# Substitutions in an antibody Fv against a tail assembly chaperone

The target was a tail assembly chaperone: MTTTPRKRVPATAPKPQDHKAKKSAEARQAEADGFVTIEQCGVTLQIPVGGKVPLKAYMAFKNGDEIAGTELLLGPEQWASFLEKDPTVDDFAAIGEKLEELVGN

The starting Fv, numbered sequentially along its heavy (H:) and light (L:) chains, was: VH: QITLKESGPTLVKPTQTLTLTCTFSGFSLIISAMLASWIRQPPGKALEWLASIRRRRGNHNNPSLKSRLTVTKDTSKNQVVLTMTNMDPVDTATYYCARLNFIIGDGLFFDVWGQGTLVTVSS VL: DIQMTQSPSSLSTSVGDRVTITCRASQGISSYLAWYQQKPGKAPKLLIYAASSLQSGVASRFSGSGSGTDFTFTISSLQPEDVATYFCQQYYSRPWTFGQGTKLEIK

The two are predicted to dock like this:
Amino acid sequence: MTTTPRKRVPATAPKPQDHKAKKSAEARQAEADGFVTIEQCGVTLQIPVGGKVPLKAYMAFKNGDEIAGTELLLGPEQWASFLEKDPTVDDFAAIGEKLEELVGN
Amino acid sequence: QITLKESGPTLVKPTQTLTLTCTFSGFSLIISAMLASWIRQPPGKALEWLASIRRRRGNHNNPSLKSRLTVTKDTSKNQVVLTMTNMDPVDTATYYCARLNFIIGDGLFFDVWGQGTLVTVSS
Amino acid sequence: DIQMTQSPSSLSTSVGDRVTITCRASQGISSYLAWYQQKPGKAPKLLIYAASSLQSGVASRFSGSGSGTDFTFTISSLQPEDVATYFCQQYYSRPWTFGQGTKLEIK
Repeated sequence: MTTTPRKRVPATAPKPQDHKAKKSAEARQAEADGFVTIEQCGVTLQIPVGGKVPLKAYMAFKNGDEIAGTELLLGPEQWASFLEKDPTVDDFAAIGEKLEELVGN
Repeated sequence: QITLKESGPTLVKPTQTLTLTCTFSGFSLIISAMLASWIRQPPGKALEWLASIRRRRGNHNNPSLKSRLTVTKDTSKNQVVLTMTNMDPVDTATYYCARLNFIIGDGLFFDVWGQGTLVTVSS
Repeated sequence: DIQMTQSPSSLSTSVGDRVTITCRASQGISSYLAWYQQKPGKAPKLLIYAASSLQSGVASRFSGSGSGTDFTFTISSLQPEDVATYFCQQYYSRPWTFGQGTKLEIK
């Protein structure tokens, strides 16, 4: 039921089905596993969703601190790997956008 | 404390273009994926969603007004801007901006609203 | 477009009373429903999101329930500061649409 995002974006998903991709095989797998997979800046990120979202991450997002929320969501190893790629603010924002695509409404 | 404030003209003549600016305080748009929405309320009538803007995925406009609406952003100024062309007296309403928030599991919703600004369209 | 119908359109009751407002969607919207409070001349304030989740900083006397098409908003014990218009909003599919509102007054 809870849907922030478990993201692995299918390379071939049809554009007219973006709204329905949430109920795709990938969305069902993500809900079953509690994680989604996103690639950003050449790094593969496994991101907890639904009930697996860390409470501190959830609280940070609700307080509007997207950086802290994302760091807590990824954990120290994945966060460090992402930062090592010298990402831009656009690269950072893309994580949130991809999550919304996979498990958003 | 996160607050939003709408600014712009309160009187507009028919056919003119309305430009309203929404300024965020206590929250930075520089890194945000989801930004804002514009909603209006004609006197005595229901709220009507106008448009939403995200950082990179572009705008979504209410189809009933689609060609008249443009939403842009200046994240360095913490601002989102609504432009609405060919104003008519029926467009008289209080215009609100609201933060578009995405929370995993909960979806997209409007969690903080500006106080609104009344825009009157008349000769 | 998804139509949102609220009931009642207005309500007058006493401090301490339980208040119930309903919202019906013209088609299924899962739990993608929010409830707002708006006092005259003031910004709308989010009270409930995801049909039943209480927004941070909102008093616990406010609650919401429902899924699909039928939703209920409840104030367990009305307080004087709760005089306002309350409205629901679906965010299941665009265009996002609002109920017409319920004006709540104290007798």

Every structure and outcome here was computed, and none came from a measurement.

## H:Gly105→Leu

The first candidate replaced a glycine in CDR-H3. We had no contacts for it, since the starting Fv could not be placed reliably on the target.

Predicted binding was far stronger, and this became the working design. The leucine lay against target Gly50, Val53 and Tyr58, probably supplying a hydrophobic anchor where glycine had no side chain.

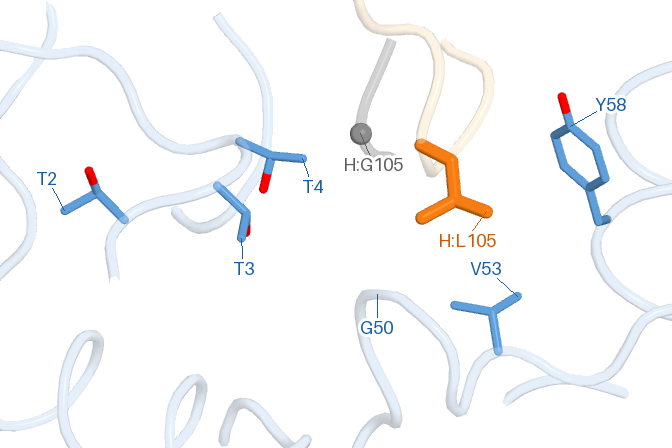
H:Gly105→Leu, old residue gray and new orange, with target residues including Gly50, Val53 and Tyr58 in blue. Throughout, dashed lines are the polar contacts of just the one model drawn; only those that persist from model to model count as bonds in the text.

## H:Arg57→Asn + L:Tyr32→Ser + L:Ser93→Asp + L:Arg94→Asp

H:Arg57 in CDR-H2 rested on target Glu97 and made a backbone hydrogen bond to it. L:Tyr32 grazed target Val103, L:Arg94 grazed Asn105, and L:Ser93 had no regular partner.

This candidate scored far below the working design and had no reliable placement. Losing two arginines and adding two aspartates may have suited the acidic surface poorly, though no single substitution could be blamed.

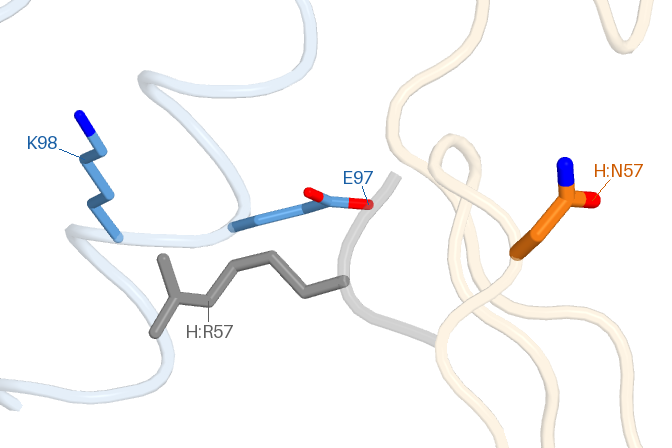
H:Arg57→Asn, overlaid on the earlier pose, with target Glu97 and Lys98.

## H:Met34→Ser + H:Ile104→Leu + H:Asp106→Glu + L:Arg94→Tyr

H:Met34 touched target Glu97 and Glu100, while H:Ile104 nestled among Val53, Phe61, Leu73 and Leu99. H:Asp106 hydrogen-bonded to target Tyr58 and formed a salt bridge with Lys62; L:Arg94 brushed Asn105.

The combination was predicted to bind far worse, with no dependable pose. Even conservative substitutions change branching or reach and might have spoiled a close fit, but their effects were not separated from the others.

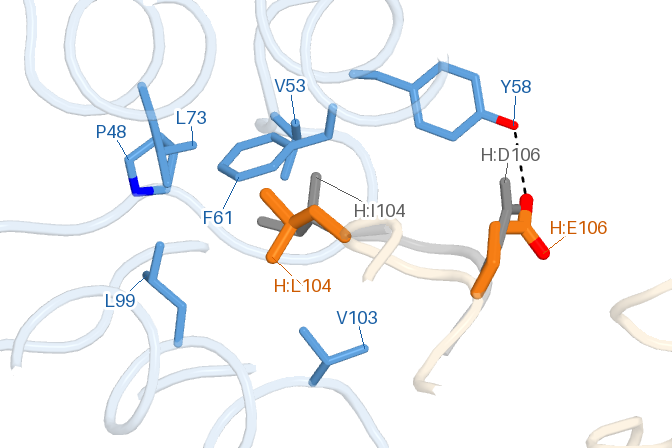
H:Ile104→Leu + H:Asp106→Glu with target Val53, Tyr58, Phe61, Leu73 and Leu99.

## H:Ile31→Leu

In CDR-H1, H:Ile31 leaned on target Ile67 and Val89.

Leucine scored about level, so isoleucine stayed. The new side chain kept only Val89, while L:Arg94 gained a salt bridge to target Glu100. Small gains and losses may have cancelled.

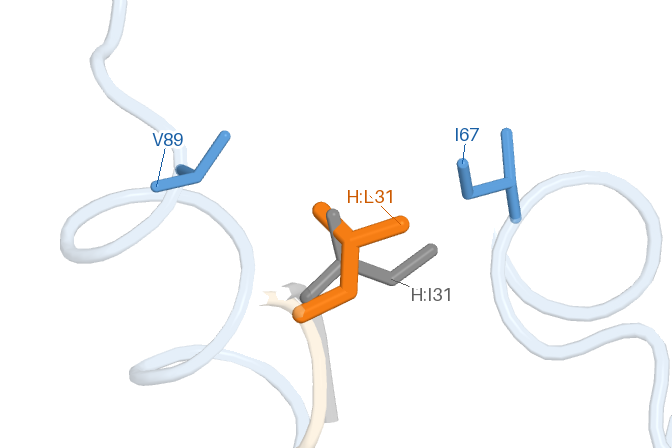
H:Ile31→Leu beside target Ile67 and Val89.

## H:Asn101→Lys

Back in CDR-H3, H:Asn101 had no lasting contact with the target.

The candidate scored above the working design and replaced it. Lysine found no steady partner either, but the pose shifted: H:Arg55 settled against target Glu97, and L:Ser53 hydrogen-bonded to Lys62. Added positive charge may have suited the acidic site, although direct contacts did not explain the gain.

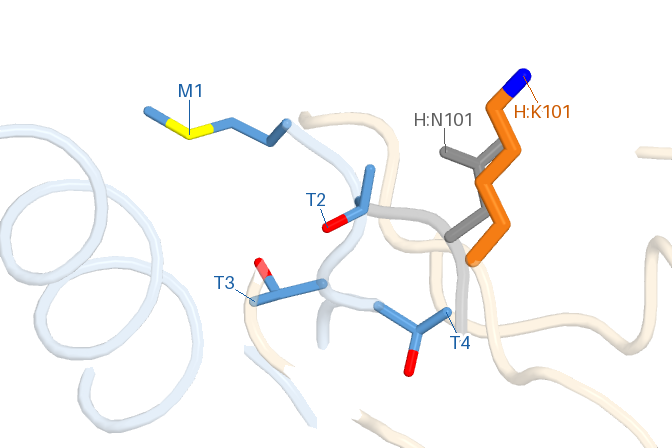
H:Asn101→Lys with target Met1 through Thr4.

## H:Ile31→Glu

By now, H:Ile31 only skimmed target Val89 and Ala93.

Predicted binding was essentially unchanged, and the substitution was not kept. Glutamate made no persistent contact, suggesting that this position was exposed enough to tolerate a charge.

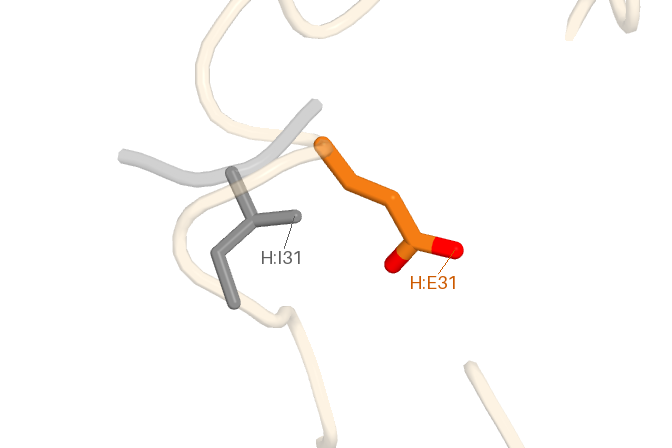
H:Ile31→Glu, with the old binder overlaid on the new pose and no target residue near enough to draw.

## H:Leu105→His

H:Leu105 still covered target Gly50, Val53 and Tyr58.

With histidine, predicted binding was far weaker. Only the Gly50 contact remained there, the pose moved, and H:Asp106 lost its salt bridge to target Lys62. A flat, polar ring probably matched this hydrophobic patch less well than leucine.

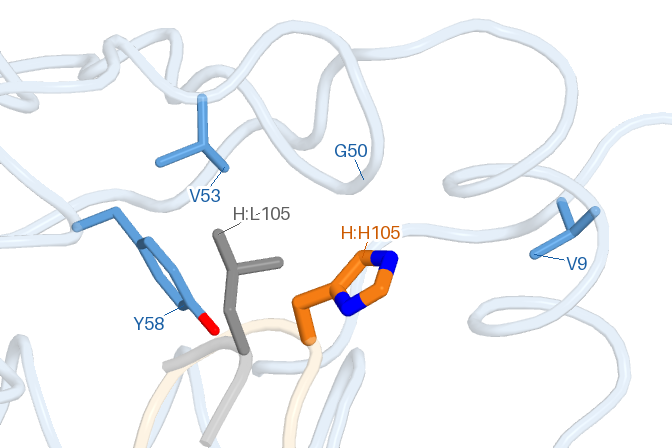
H:Leu105→His with target Gly50, Val53 and Tyr58.

## H:Leu108→Val

Further along CDR-H3, H:Leu108 lay against target Glu100.

Valine scored about the same and was not adopted. It still reached Glu100, so a shorter side chain apparently sufficed. The H:Asp106 salt bridge vanished here too, suggesting that its loss alone had not caused the histidine result.

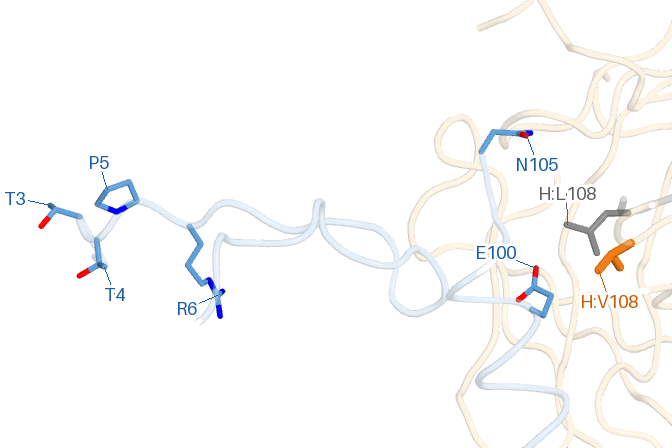
H:Leu108→Val with target residues including Glu100 and Asn105.

## H:Ala33→Ile + H:Arg55→Lys + H:Ile103→Pro + H:Phe109→Val

H:Ala33 and H:Arg55 both touched target Glu97, the arginine also forming a salt bridge. H:Ile103 rested on target Tyr58 and Lys62, while H:Phe109 had no regular contact.

The candidate scored far below the working design and could not be positioned with confidence. Proline might have distorted CDR-H3, or isoleucine crowded the target helix; we could not tell which substitution mattered.

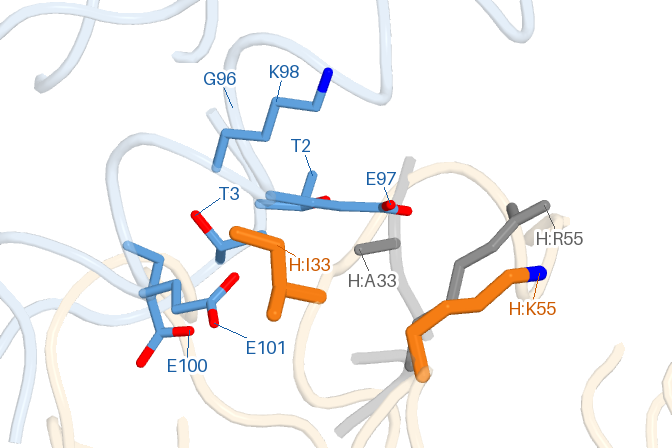
H:Arg55→Lys + H:Ala33→Ile, overlaid on the earlier pose, with target Gly96, Glu97 and Glu101.

## H:Ser32→Arg

H:Ser32 in CDR-H1 made glancing contact with target Ala93.

Arginine left predicted binding about where it was, and serine stayed. The longer side chain reached target Val89, but this apparently peripheral contact brought no net benefit.

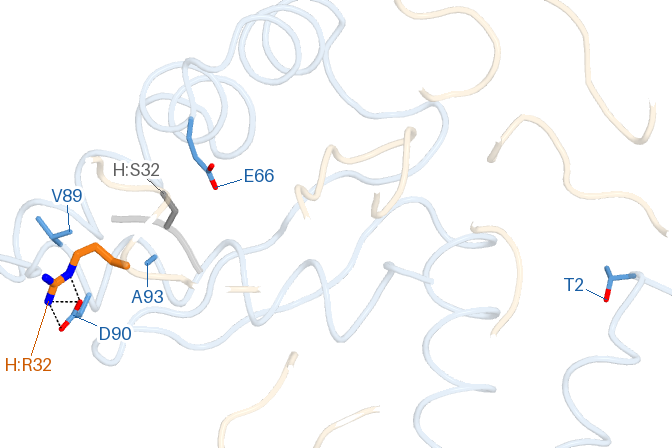
H:Ser32→Arg with target Glu66, Val89, Asp90 and Ala93.

## H:Ala33→Tyr + H:Phe102→Val + H:Leu105→Ala + L:Tyr32→Leu

H:Ala33 touched target Glu97, H:Phe102 lay across Leu99, Glu100 and Val103, and H:Leu105 covered Gly50, Val53 and Tyr58. L:Tyr32 had no consistent partner.

This combination was predicted to bind far worse, and no trustworthy pose emerged. Shrinking two hydrophobic side chains plausibly removed packing, and tyrosine may have been too bulky, but these effects were not tested separately.

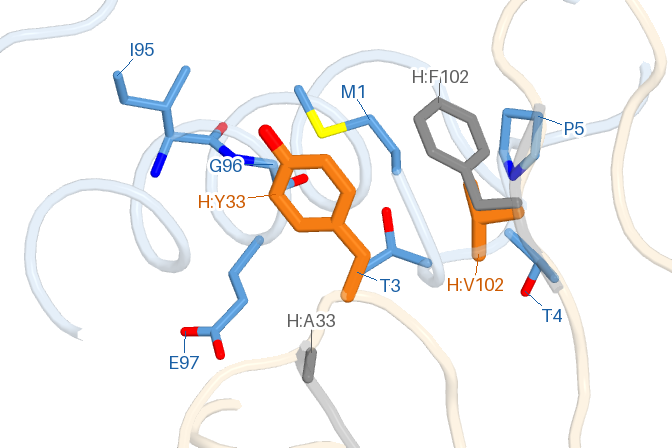
H:Ala33→Tyr + H:Phe102→Val, overlaid on the earlier pose, with target Ile95, Gly96 and Glu97.

## H:Lys101→Gln

H:Lys101 still lacked a steady partner on the target.

Glutamine scored far below it. The new residue grazed target Gly64, and in the shifted pose H:Arg55 no longer packed against Glu97. Both neutral amides had now fared worse than lysine, consistent with an indirect benefit from positive charge.

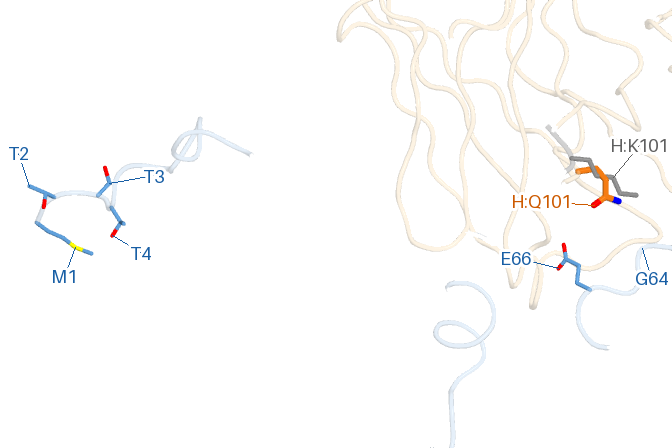
H:Lys101→Gln with target residues including Gly64 and Glu66.

## H:Ile103→Ala

H:Ile103 sat against target Tyr58 and Lys62, one helical turn apart.

Predicted binding became far weaker. Alanine held neither contact, probably because a methyl group could not reach the surface that isoleucine had covered.

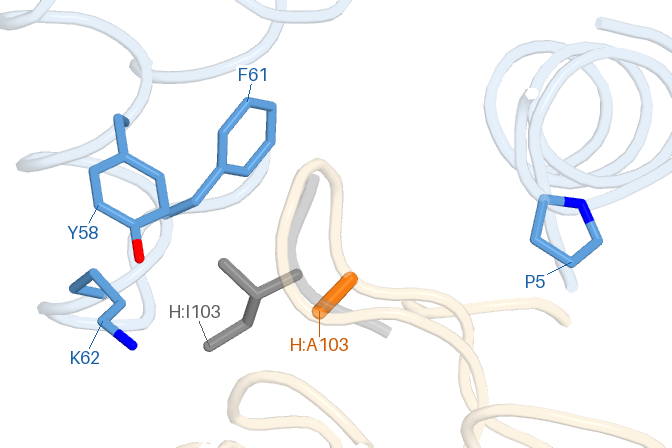
H:Ile103→Ala with target Tyr58, Phe61 and Lys62.

## H:Asn59→Ser + H:Phe110→Leu + L:Tyr92→Trp + L:Arg94→Tyr

Neither heavy-chain residue touched the target consistently. In CDR-L3, L:Tyr92 brushed the target's terminal Asn105, and L:Arg94 hydrogen-bonded to that residue's backbone.

The candidate was predicted to bind better and became the working design. L:Trp92 lay against target Asn105, and L:Tyr94 grazed Gln17. As the pose shifted, H:Ile31 gained packing with target Ile67 and Phe92, and H:Ala33 with Ala93. This reseating may have helped, but the credit belonged to the four substitutions together.

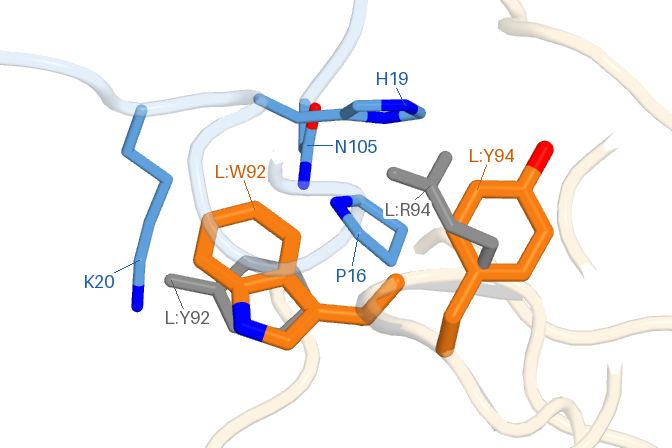
L:Arg94→Tyr + L:Tyr92→Trp, with the old binder overlaid on the new pose, near target Pro16, His19, Lys20 and Asn105.

## L:Trp92→Val

The newly introduced L:Trp92 rested on target Asn105.

Valine scored roughly level, and tryptophan stayed. Valine scarcely reached Asn105, but H:Leu108 and L:Tyr91 gained backbone hydrogen bonds to it. The large ring therefore seemed dispensable.

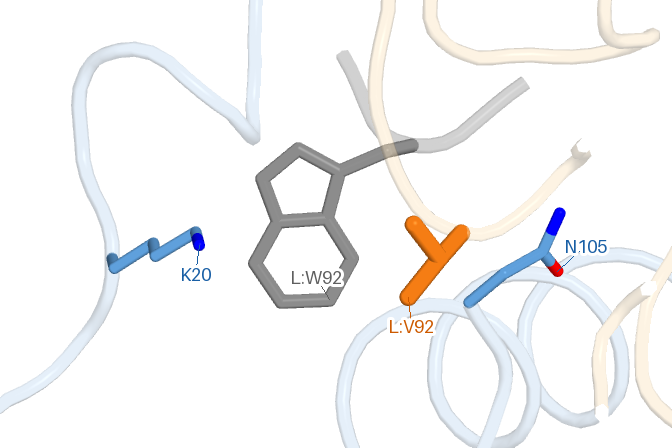
L:Trp92→Val with target Lys20 and Asn105.

## The resulting design and what the predictions favored

The best design carried H:Asn59→Ser + H:Asn101→Lys + H:Gly105→Leu + H:Phe110→Leu + L:Tyr92→Trp + L:Arg94→Tyr. It scored far above the start, with moderate confidence in its modelled interface.

Its sequence was: VH: QITLKESGPTLVKPTQTLTLTCTFSGFSLIISAMLASWIRQPPGKALEWLASIRRRRGSHNNPSLKSRLTVTKDTSKNQVVLTMTNMDPVDTATYYCARLKFIILDGLFLDVWGQGTLVTVSS VL: DIQMTQSPSSLSTSVGDRVTITCRASQGISSYLAWYQQKPGKAPKLLIYAASSLQSGVASRFSGSGSGTDFTFTISSLQPEDVATYFCQQYWSYPWTFGQGTKLEIK

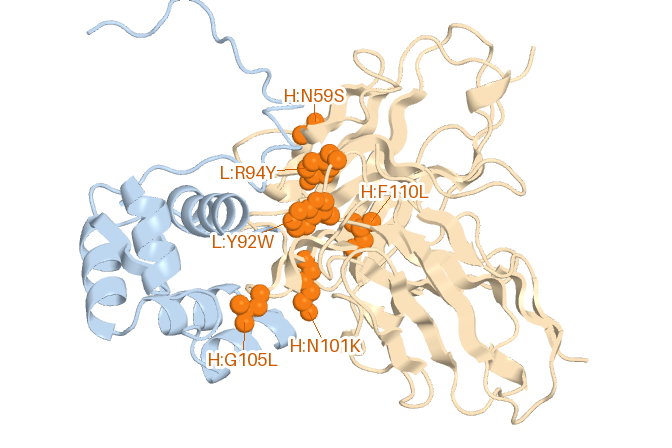
The whole final complex, target pale blue and binder pale orange, with side chains that differ from the start as orange spheres.

So what did this target want? Above all, the predictions favored a hydrophobic CDR-H3. The clearest evidence was for the sizeable aliphatic side chains of H:Leu105, on target Gly50, Val53 and Tyr58, and H:Ile103, on Tyr58, Phe61 and Lys62. H:Phe102 and H:Ile104 extended that surface and H:Asp106 hydrogen-bonded to target Tyr58, though none of these three was varied alone.

The predictions also favored lysine at H:101, which in the final model hydrogen-bonded to the backbone of target Lys62. H:Arg54 through H:Arg57 faced the acidic helix bearing target Asp90, Glu97 and Glu101, with small H:Ala33 close against it. Positions H:31, H:32, H:108 and L:92 tolerated the single substitutions tried.

What the predictions disfavored was shrinking H:Ile103, putting glycine or histidine at H:105, or a neutral amide at H:101. Less certainly, because the evidence came from combinations, they argued against added bulk at H:33 and against making the binding loops more acidic.